# Mutating a nanobody against an OmpR/PhoB-type domain

The target is a bacterial OmpR/PhoB-type domain-containing protein.

Target sequence: MPVSPKEILLLELLLRHRGDVLSRTFIADKVWDMTFDCDSNLVDVNIRRLRQKIDDPFPRKLIHTIRGRGYVIE

Starting nanobody, numbered sequentially along the chain: QVQLQESGGGLVQAGGSLRLSCAASGSVSYIIKAGWYRQAPGKEREFVATIDIYGSTDYADSVKGRFTISRDNAKNTVYLQMNSLKPEDTAVYYCAVAAVVTDGTRYIATYWGQGTQVTVSS

Here is the predicted structure of the unmutated complex.
Amino acid sequence: MPVSPKEILLLELLLRHRGDVLSRTFIADKVWDMTFDCDSNLVDVNIRRLRQKIDDPFPRKLIHTIRGRGYVIE
Amino acid sequence: QVQLQESGGGLVQAGGSLRLSCAASGSVSYIIKAGWYRQAPGKEREFVATIDIYGSTDYADSVKGRFTISRDNAKNTVYLQMNSLKPEDTAVYYCAVAAVVTDGTRYIATYWGQGTQVTVSS
């Protein structure tokens, strides 16, 4: 079964919340359907994978990191 | 399977205009971001223009005011209108497209065109 749907869910979550900074906890809940405090590395890994496809080839980023708060598409 | 078809290149005299097109065929659901790059002989590929899903654009300083990027979402096509062309604009122009694709499953991928030659004679 394909495992990449998380990147699509992540992208579409950020697009639906344009202008809103989404915390790692909020993203983990919506994309992975649970809140867990053991390791939120999944959010950061999937943001990196998404950026590799949609931001890294281009000079301007669509996805922004707001230090200490989370991620946003402006 | 997604393919990018670039067109509109050719030979033009300085001061002239060309319009490049980049059509994304196949199973594209929507384009997230697209751009144009160019590479002259013996030089590194350089950024020209980009447009995002919201229509926000950005340009290299060397083309601002002369080039306009646009998109037609219904046709999954990206355009580069190039006006006031200079010999320095001579290069192979490549489009790049990051898109959501539906081909059995949904995924995100970035595609590059094969390039179209633009030659501006003085």

All structures and changes in binding described here come from prediction, not measurement.

Mutant 1. With I108F, the binder is predicted to hold the target far less firmly. In the starting design, I108 of CDR3 lies against the target's E7, I8, L11 and K53, all in helices. The mutant cannot be placed reliably on the target, so its contacts are unknown. Phenylalanine is also hydrophobic, which suggests that the ring's size or shape is the problem. The starting sequence remains the working design.

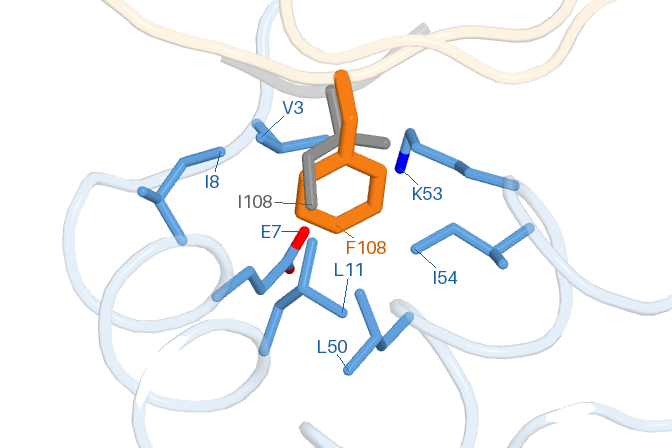
I108F is shown near target residues E7, I8, L11 and K53, with the old side chain in gray, the new one in orange and the target's residues in blue. Dashes in these pictures mark polar contacts in a single prediction; only those that persist from model to model count as bonds in the text.

Mutant 2. Should the binder carry T50I and I53W, both in CDR2, its affinity is expected to fall. T50 only grazes the target's F58, whereas I50 rests against F58 and R60. W53 meets the target's L15, as I53 did. The contacts do not explain the loss, and neither mutation can be blamed alone. Both are dropped.

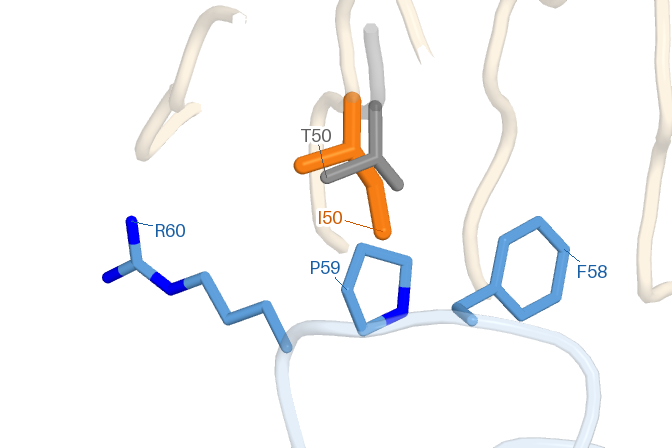
T50I is shown with target residues F58, P59 and R60.

Mutant 3. Per the model, R106Y probably lowers affinity a great deal. R106, in CDR3, leans on the target's I8 and forms a salt bridge with its E12. Tyrosine keeps I8 and reaches the target's P2, but has no positive charge to offer E12. The cost could come from the lost charge, from fitting a rigid ring here, or from both. R106 stays.

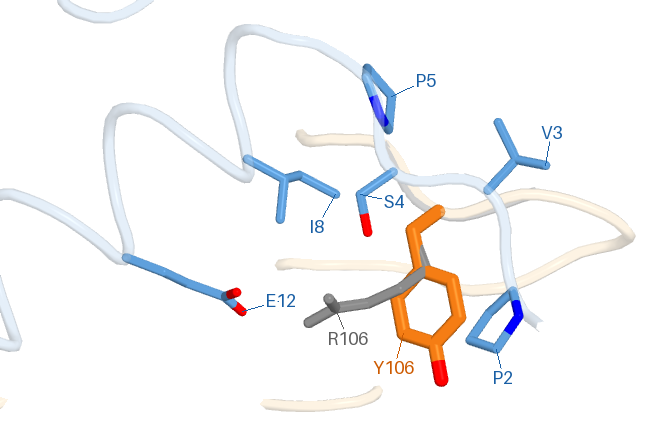
R106Y is shown with target residues P2, I8 and E12.

Mutant 4. Given Y54L, predicted binding stays about level. Y54, in CDR2, covers the target's L15, R18 and I73. Leucine keeps R18 and trades the others for L62, while the binder's I108 loses touch with the target's L11. One set of largely nonpolar contacts seems able to replace another, so the aromatic ring appears dispensable. With no gain, the working design keeps Y54.

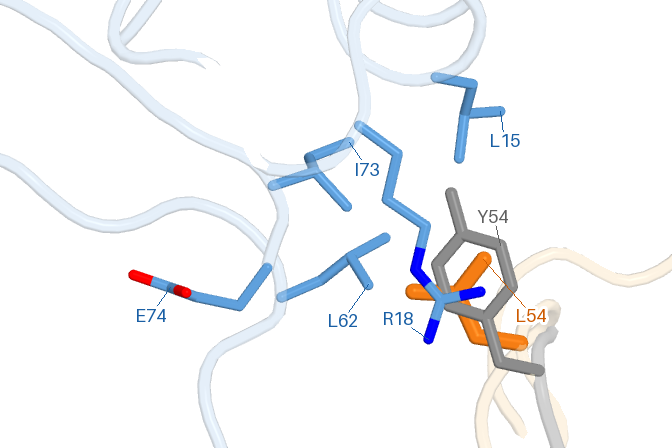
Y54L is shown with target residues L15, R18, L62 and I73.

Mutant 5. With T110K, the modelled binder holds the target much less firmly. T110, in CDR3, hydrogen-bonds to the backbone of the target's K53 and sits against its P57. No dependable binding arrangement emerges for the lysine mutant. A long, positive side chain may be a poor match for a proline and a neighbouring lysine. The mutation is discarded.

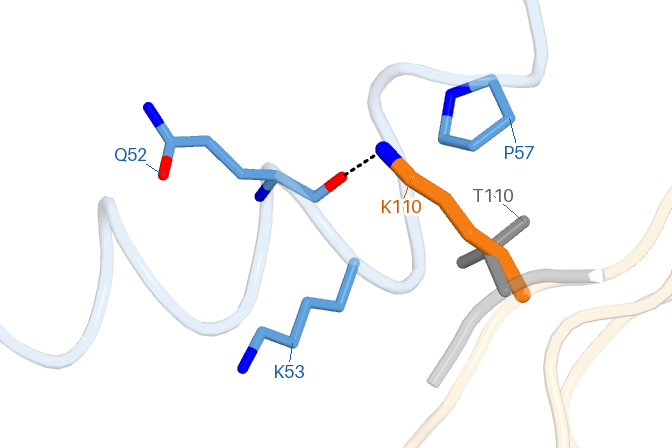
T110K is shown with target residues Q52, K53 and P57.

Mutant 6. Should the binder carry A96S and V100L, both in CDR3, its predicted affinity falls steeply. A96 sits against the target's F58, which the more polar serine hardly reaches. V100 only brushes the target's I8 and L11, and leucine makes fuller contact with I8, but the binder's I108 loses the target's E7. A poorer fit at F58 or a nudged CDR3 could be responsible, and the pair does not tell us which. Neither is kept.

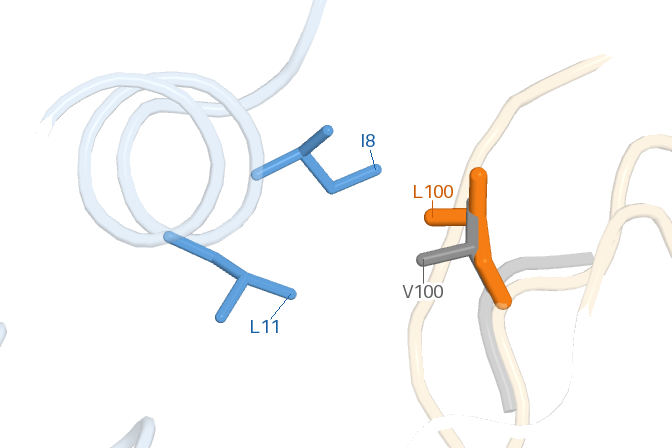
V100L is shown with target residues I8 and L11.

Mutant 7. Per the model, I108Q probably lowers affinity sharply. The isoleucine's contacts with the target's E7, I8, L11 and K53 give way to a complex too uncertain to interpret. Glutamine brings a polar amide to a spot lined partly by hydrophobic side chains. Taken with I108F, this suggests that the site needs both nonpolar character and a particular shape. I108 stays.

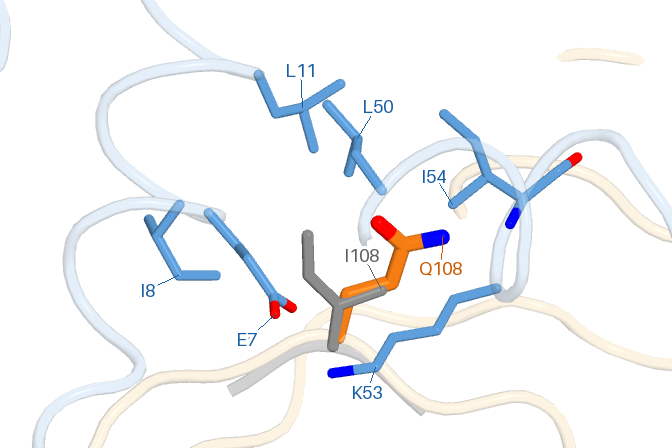
I108Q, laid onto the earlier design's pose, is shown with target residues E7, I8, L11 and K53.

Mutant 8. Given Y54Q, computed binding drops. Of the tyrosine's partners on the target, glutamine retains R18 and loses L15 and I73. Unlike leucine, it does not pick up L62 in exchange. The comparison suggests that position 54 contributes by covering hydrophobic surface, which a polar amide does poorly. The working design is unchanged.

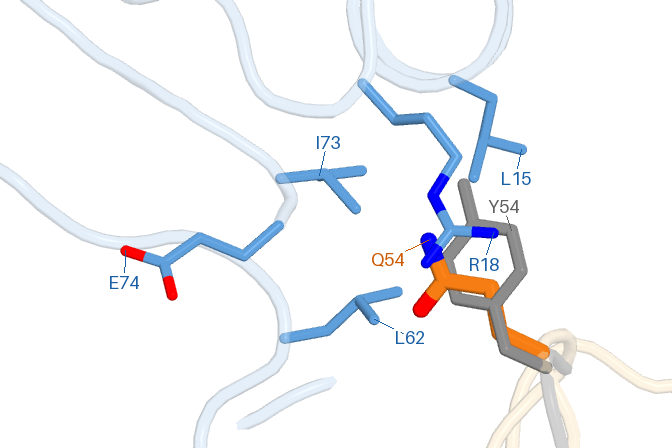
Y54Q is shown with target residues L15, R18, L62 and I73.

Mutant 9. With T110F, the binder is predicted to hold the target more firmly. It gives up the threonine's hydrogen bond to the backbone of the target's K53, and its A98 loses contact with the target's F58. The new ring, however, lies against both P57 and F58 of the target. Aromatic rings pair well with prolines and with other aromatics, and this packing apparently outweighs the losses. T110F enters the working design.

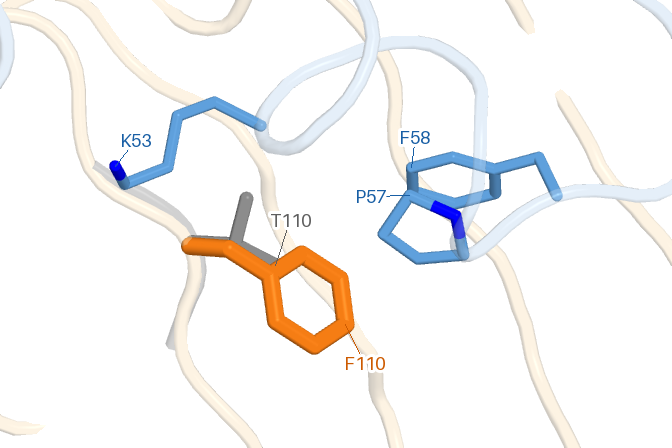
T110F is shown with target residues K53, P57 and F58.

Mutant 10. Should the binder carry A98F and I108H, both in CDR3, its affinity is expected to fall a long way. In the working design, A98 touches the target's I54, and I108 meets its E7, I8, L11 and K53. The model finds no trustworthy placement for the mutant. Phenylalanine may crowd the alanine's space, and histidine is a polar ring where other replacements have already fared badly. Either could suffice, and both are dropped.

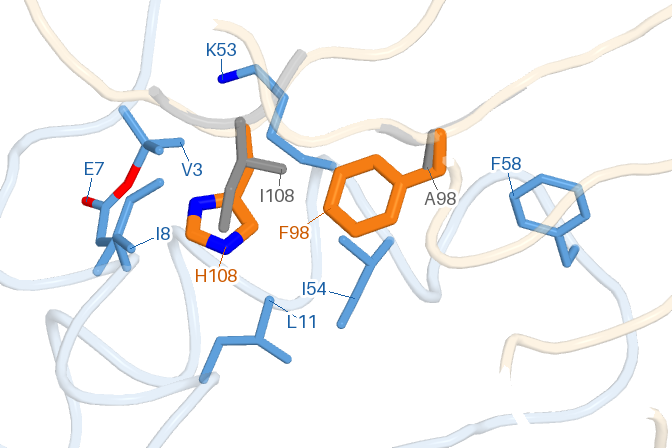
I108H and A98F, laid onto the earlier design's pose, are shown with target residues I8, L11, K53, I54 and F58.

Mutant 11. Per the model, combining I108M with F110D probably lowers affinity severely. How this mutant would sit on the target is unresolved. Methionine is nonpolar but lacks the branched shape that isoleucine presents to the target's I8 and L11, while aspartate puts a charge where a ring met the target's P57 and F58. The two effects cannot be separated, and the working design keeps I108 and F110.

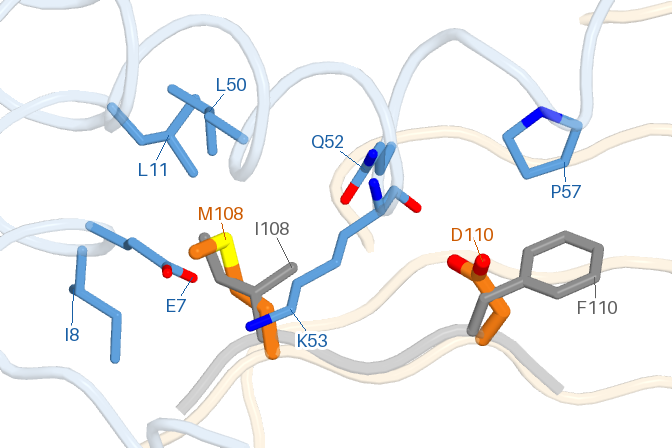
I108M and F110D are shown with target residues E7, I8, L11, K53 and P57.

Mutant 12. Given F110I, predicted binding drops sharply. Isoleucine still touches the target's P57 but loses the contact that phenylalanine makes with its F58. Hydrophobicity alone therefore seems insufficient at position 110, and the ring's reach and flat face probably matter. F110 stays.

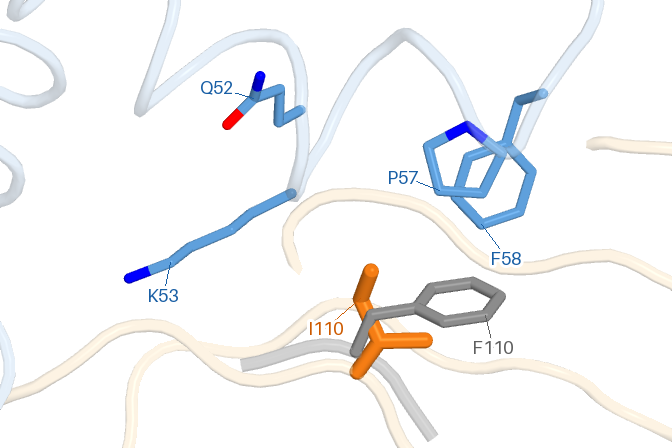
F110I is shown with target residues K53, P57 and F58.

Mutant 13. With K33Q, the modelled binder holds the target more firmly. K33, in CDR1, hydrogen-bonds to the backbone of the target's I54 and R60, forms a salt bridge with its D55 and lies against its F58. Glutamine keeps the backbone bonds and F58, meets D55 through a hydrogen bond instead, and adds the target's L62. The binder's T50 also gains the target's R60, and its A98 regains F58. A neutral amide may satisfy the same polar partners at a lower cost than burying a charge among hydrophobic residues. K33Q joins T110F in the working design.

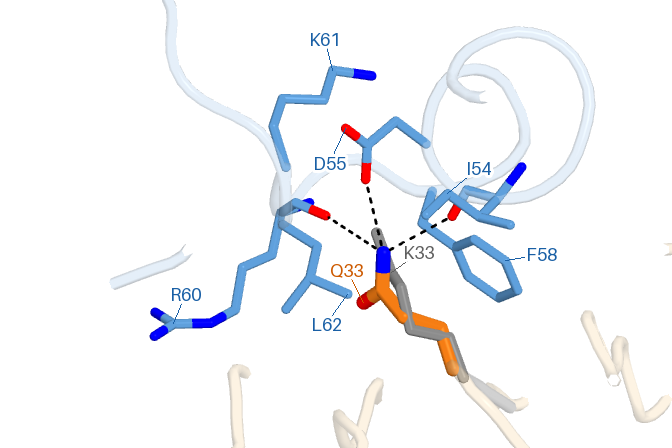
K33Q is shown with target residues I54, D55, F58, R60 and L62.

Mutant 14. Should the binder carry F110V, its computed affinity falls. Valine touches the target's K53 and P57 but not its F58, and the binder's T50 loses the target's R60. As with isoleucine, the missing contact with F58 is a plausible cause, though these branched side chains may also simply fit less well than the ring. F110 is retained.

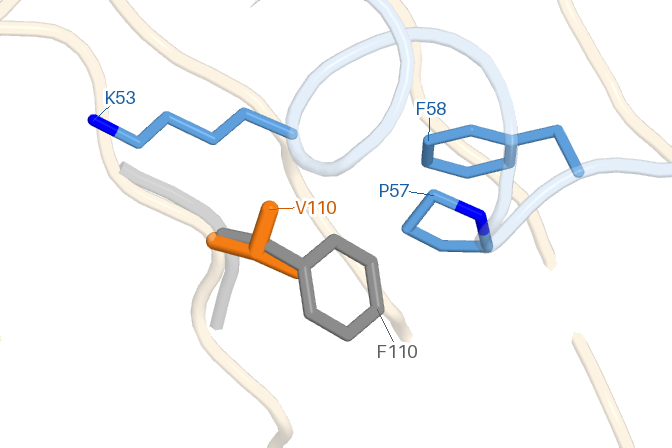
F110V is shown with target residues K53, P57 and F58.

Mutant 15. Per the model, R106K probably leaves affinity about where it is. Lysine reproduces both the arginine's contact with the target's I8 and its salt bridge with E12. Elsewhere, the binder's S56 replaces its T50 against the target's R60. The two flexible, positive side chains appear interchangeable here, and the working design keeps R106.

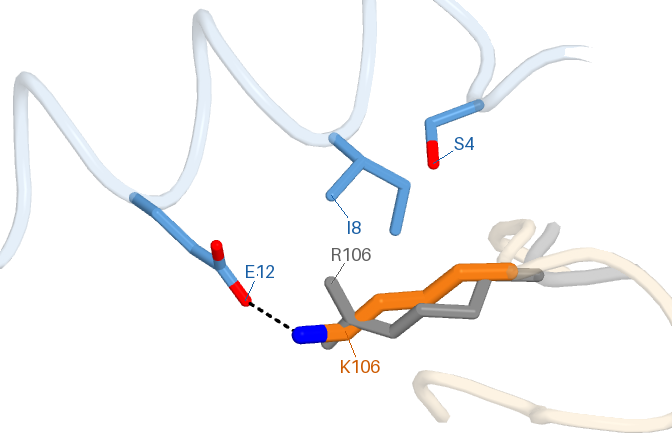
R106K is shown with target residues S4, I8 and E12.

Mutant 16. Given G35L, predicted binding drops. G35, in CDR1, has almost no contact with the target's F58, and leucine presses against it. However, the binder's A96 loses F58, and its framework residue Y37 loses a hydrogen bond to the backbone of the target's P57. The added bulk probably displaces this target loop from its other partners, so an apparent gap is not always worth filling. G35 stays.

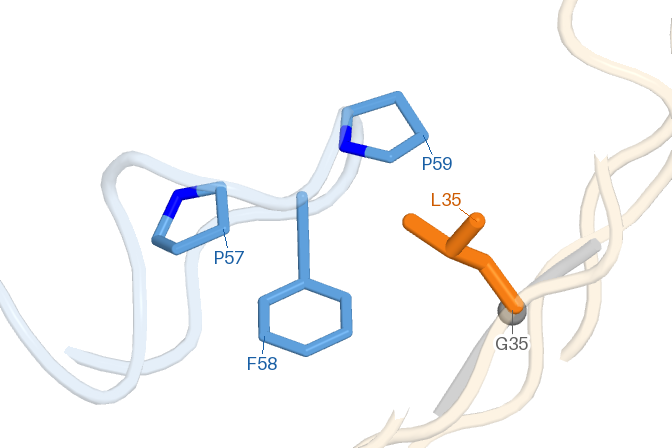
G35L is shown with target residues P57, F58 and P59.

Mutant 17. With S56I and R106G, the binder is predicted to hold the target more firmly. In CDR2, S56 only skims the target's R60, while isoleucine settles against it and the binder's T50 loses that contact. In CDR3, glycine gives up the salt bridge with the target's E12 and merely grazes its P5 and I8. Isoleucine may gain from the nonpolar stretch of the R60 side chain, and glycine may ease the CDR3 backbone, but neither is tested alone. The salt bridge is dispensable in this combination, which hints that R106Y suffered at least partly from its ring. Both mutations are carried forward.

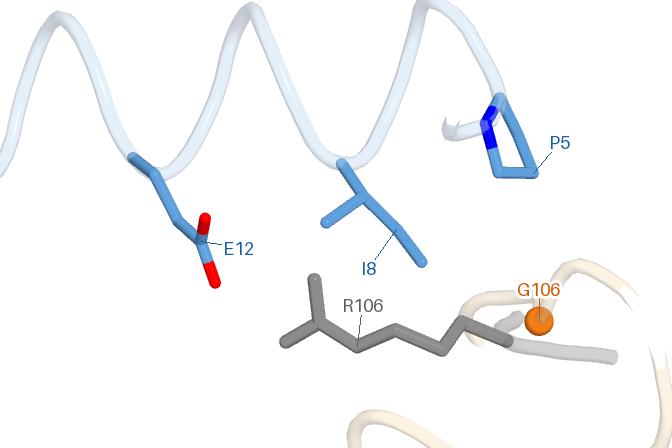
R106G is shown with target residues P5, I8 and E12.

The best design overall carries K33Q, S56I, R106G and T110F. It is predicted to bind far better than the starting nanobody, and its interface is modelled with confidence.

Final sequence: QVQLQESGGGLVQAGGSLRLSCAASGSVSYIIQAGWYRQAPGKEREFVATIDIYGITDYADSVKGRFTISRDNAKNTVYLQMNSLKPEDTAVYYCAVAAVVTDGTGYIAFYWGQGTQVTVSS

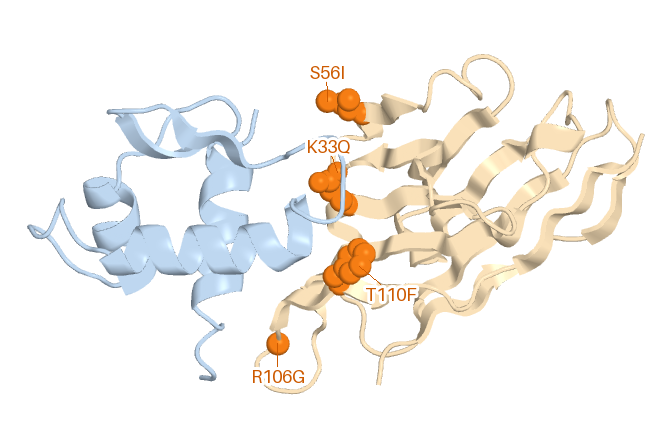
The whole final complex is shown with the target in pale blue, the binder in pale orange and the side chains that differ from the start as orange spheres.

The predictions favor a binder that fits closely against the target's helical residues I8, L11 and I54 and its loop from P57 to R60. On the helices, they favor isoleucine at binder position 108, since every mutant that replaces it fares far worse, although histidine and methionine are tried only alongside other mutations. On the loop, they favor an aromatic ring at 110 spanning P57 and F58, and a neutral glutamine at 33 that hydrogen-bonds to D55 and the nearby backbone. Binder position 54 suits a side chain with ample nonpolar surface, either tyrosine or leucine. Isoleucine at 56, against the target's R60, is favored together with glycine at 106.

The predictions also favor keeping the binder's G35, A96 and A98 small around the target's F58, though only G35 is tested alone, and preserving the hydrogen bond from its Y37 to the target's P57. They argue against charged or branched aliphatic residues in place of the ring at 110, glutamine at 54 and tyrosine at 106. Salt bridges to the target's D55 and E12 appear optional, and a new contact is no guarantee of a predicted gain, especially when it disturbs existing ones.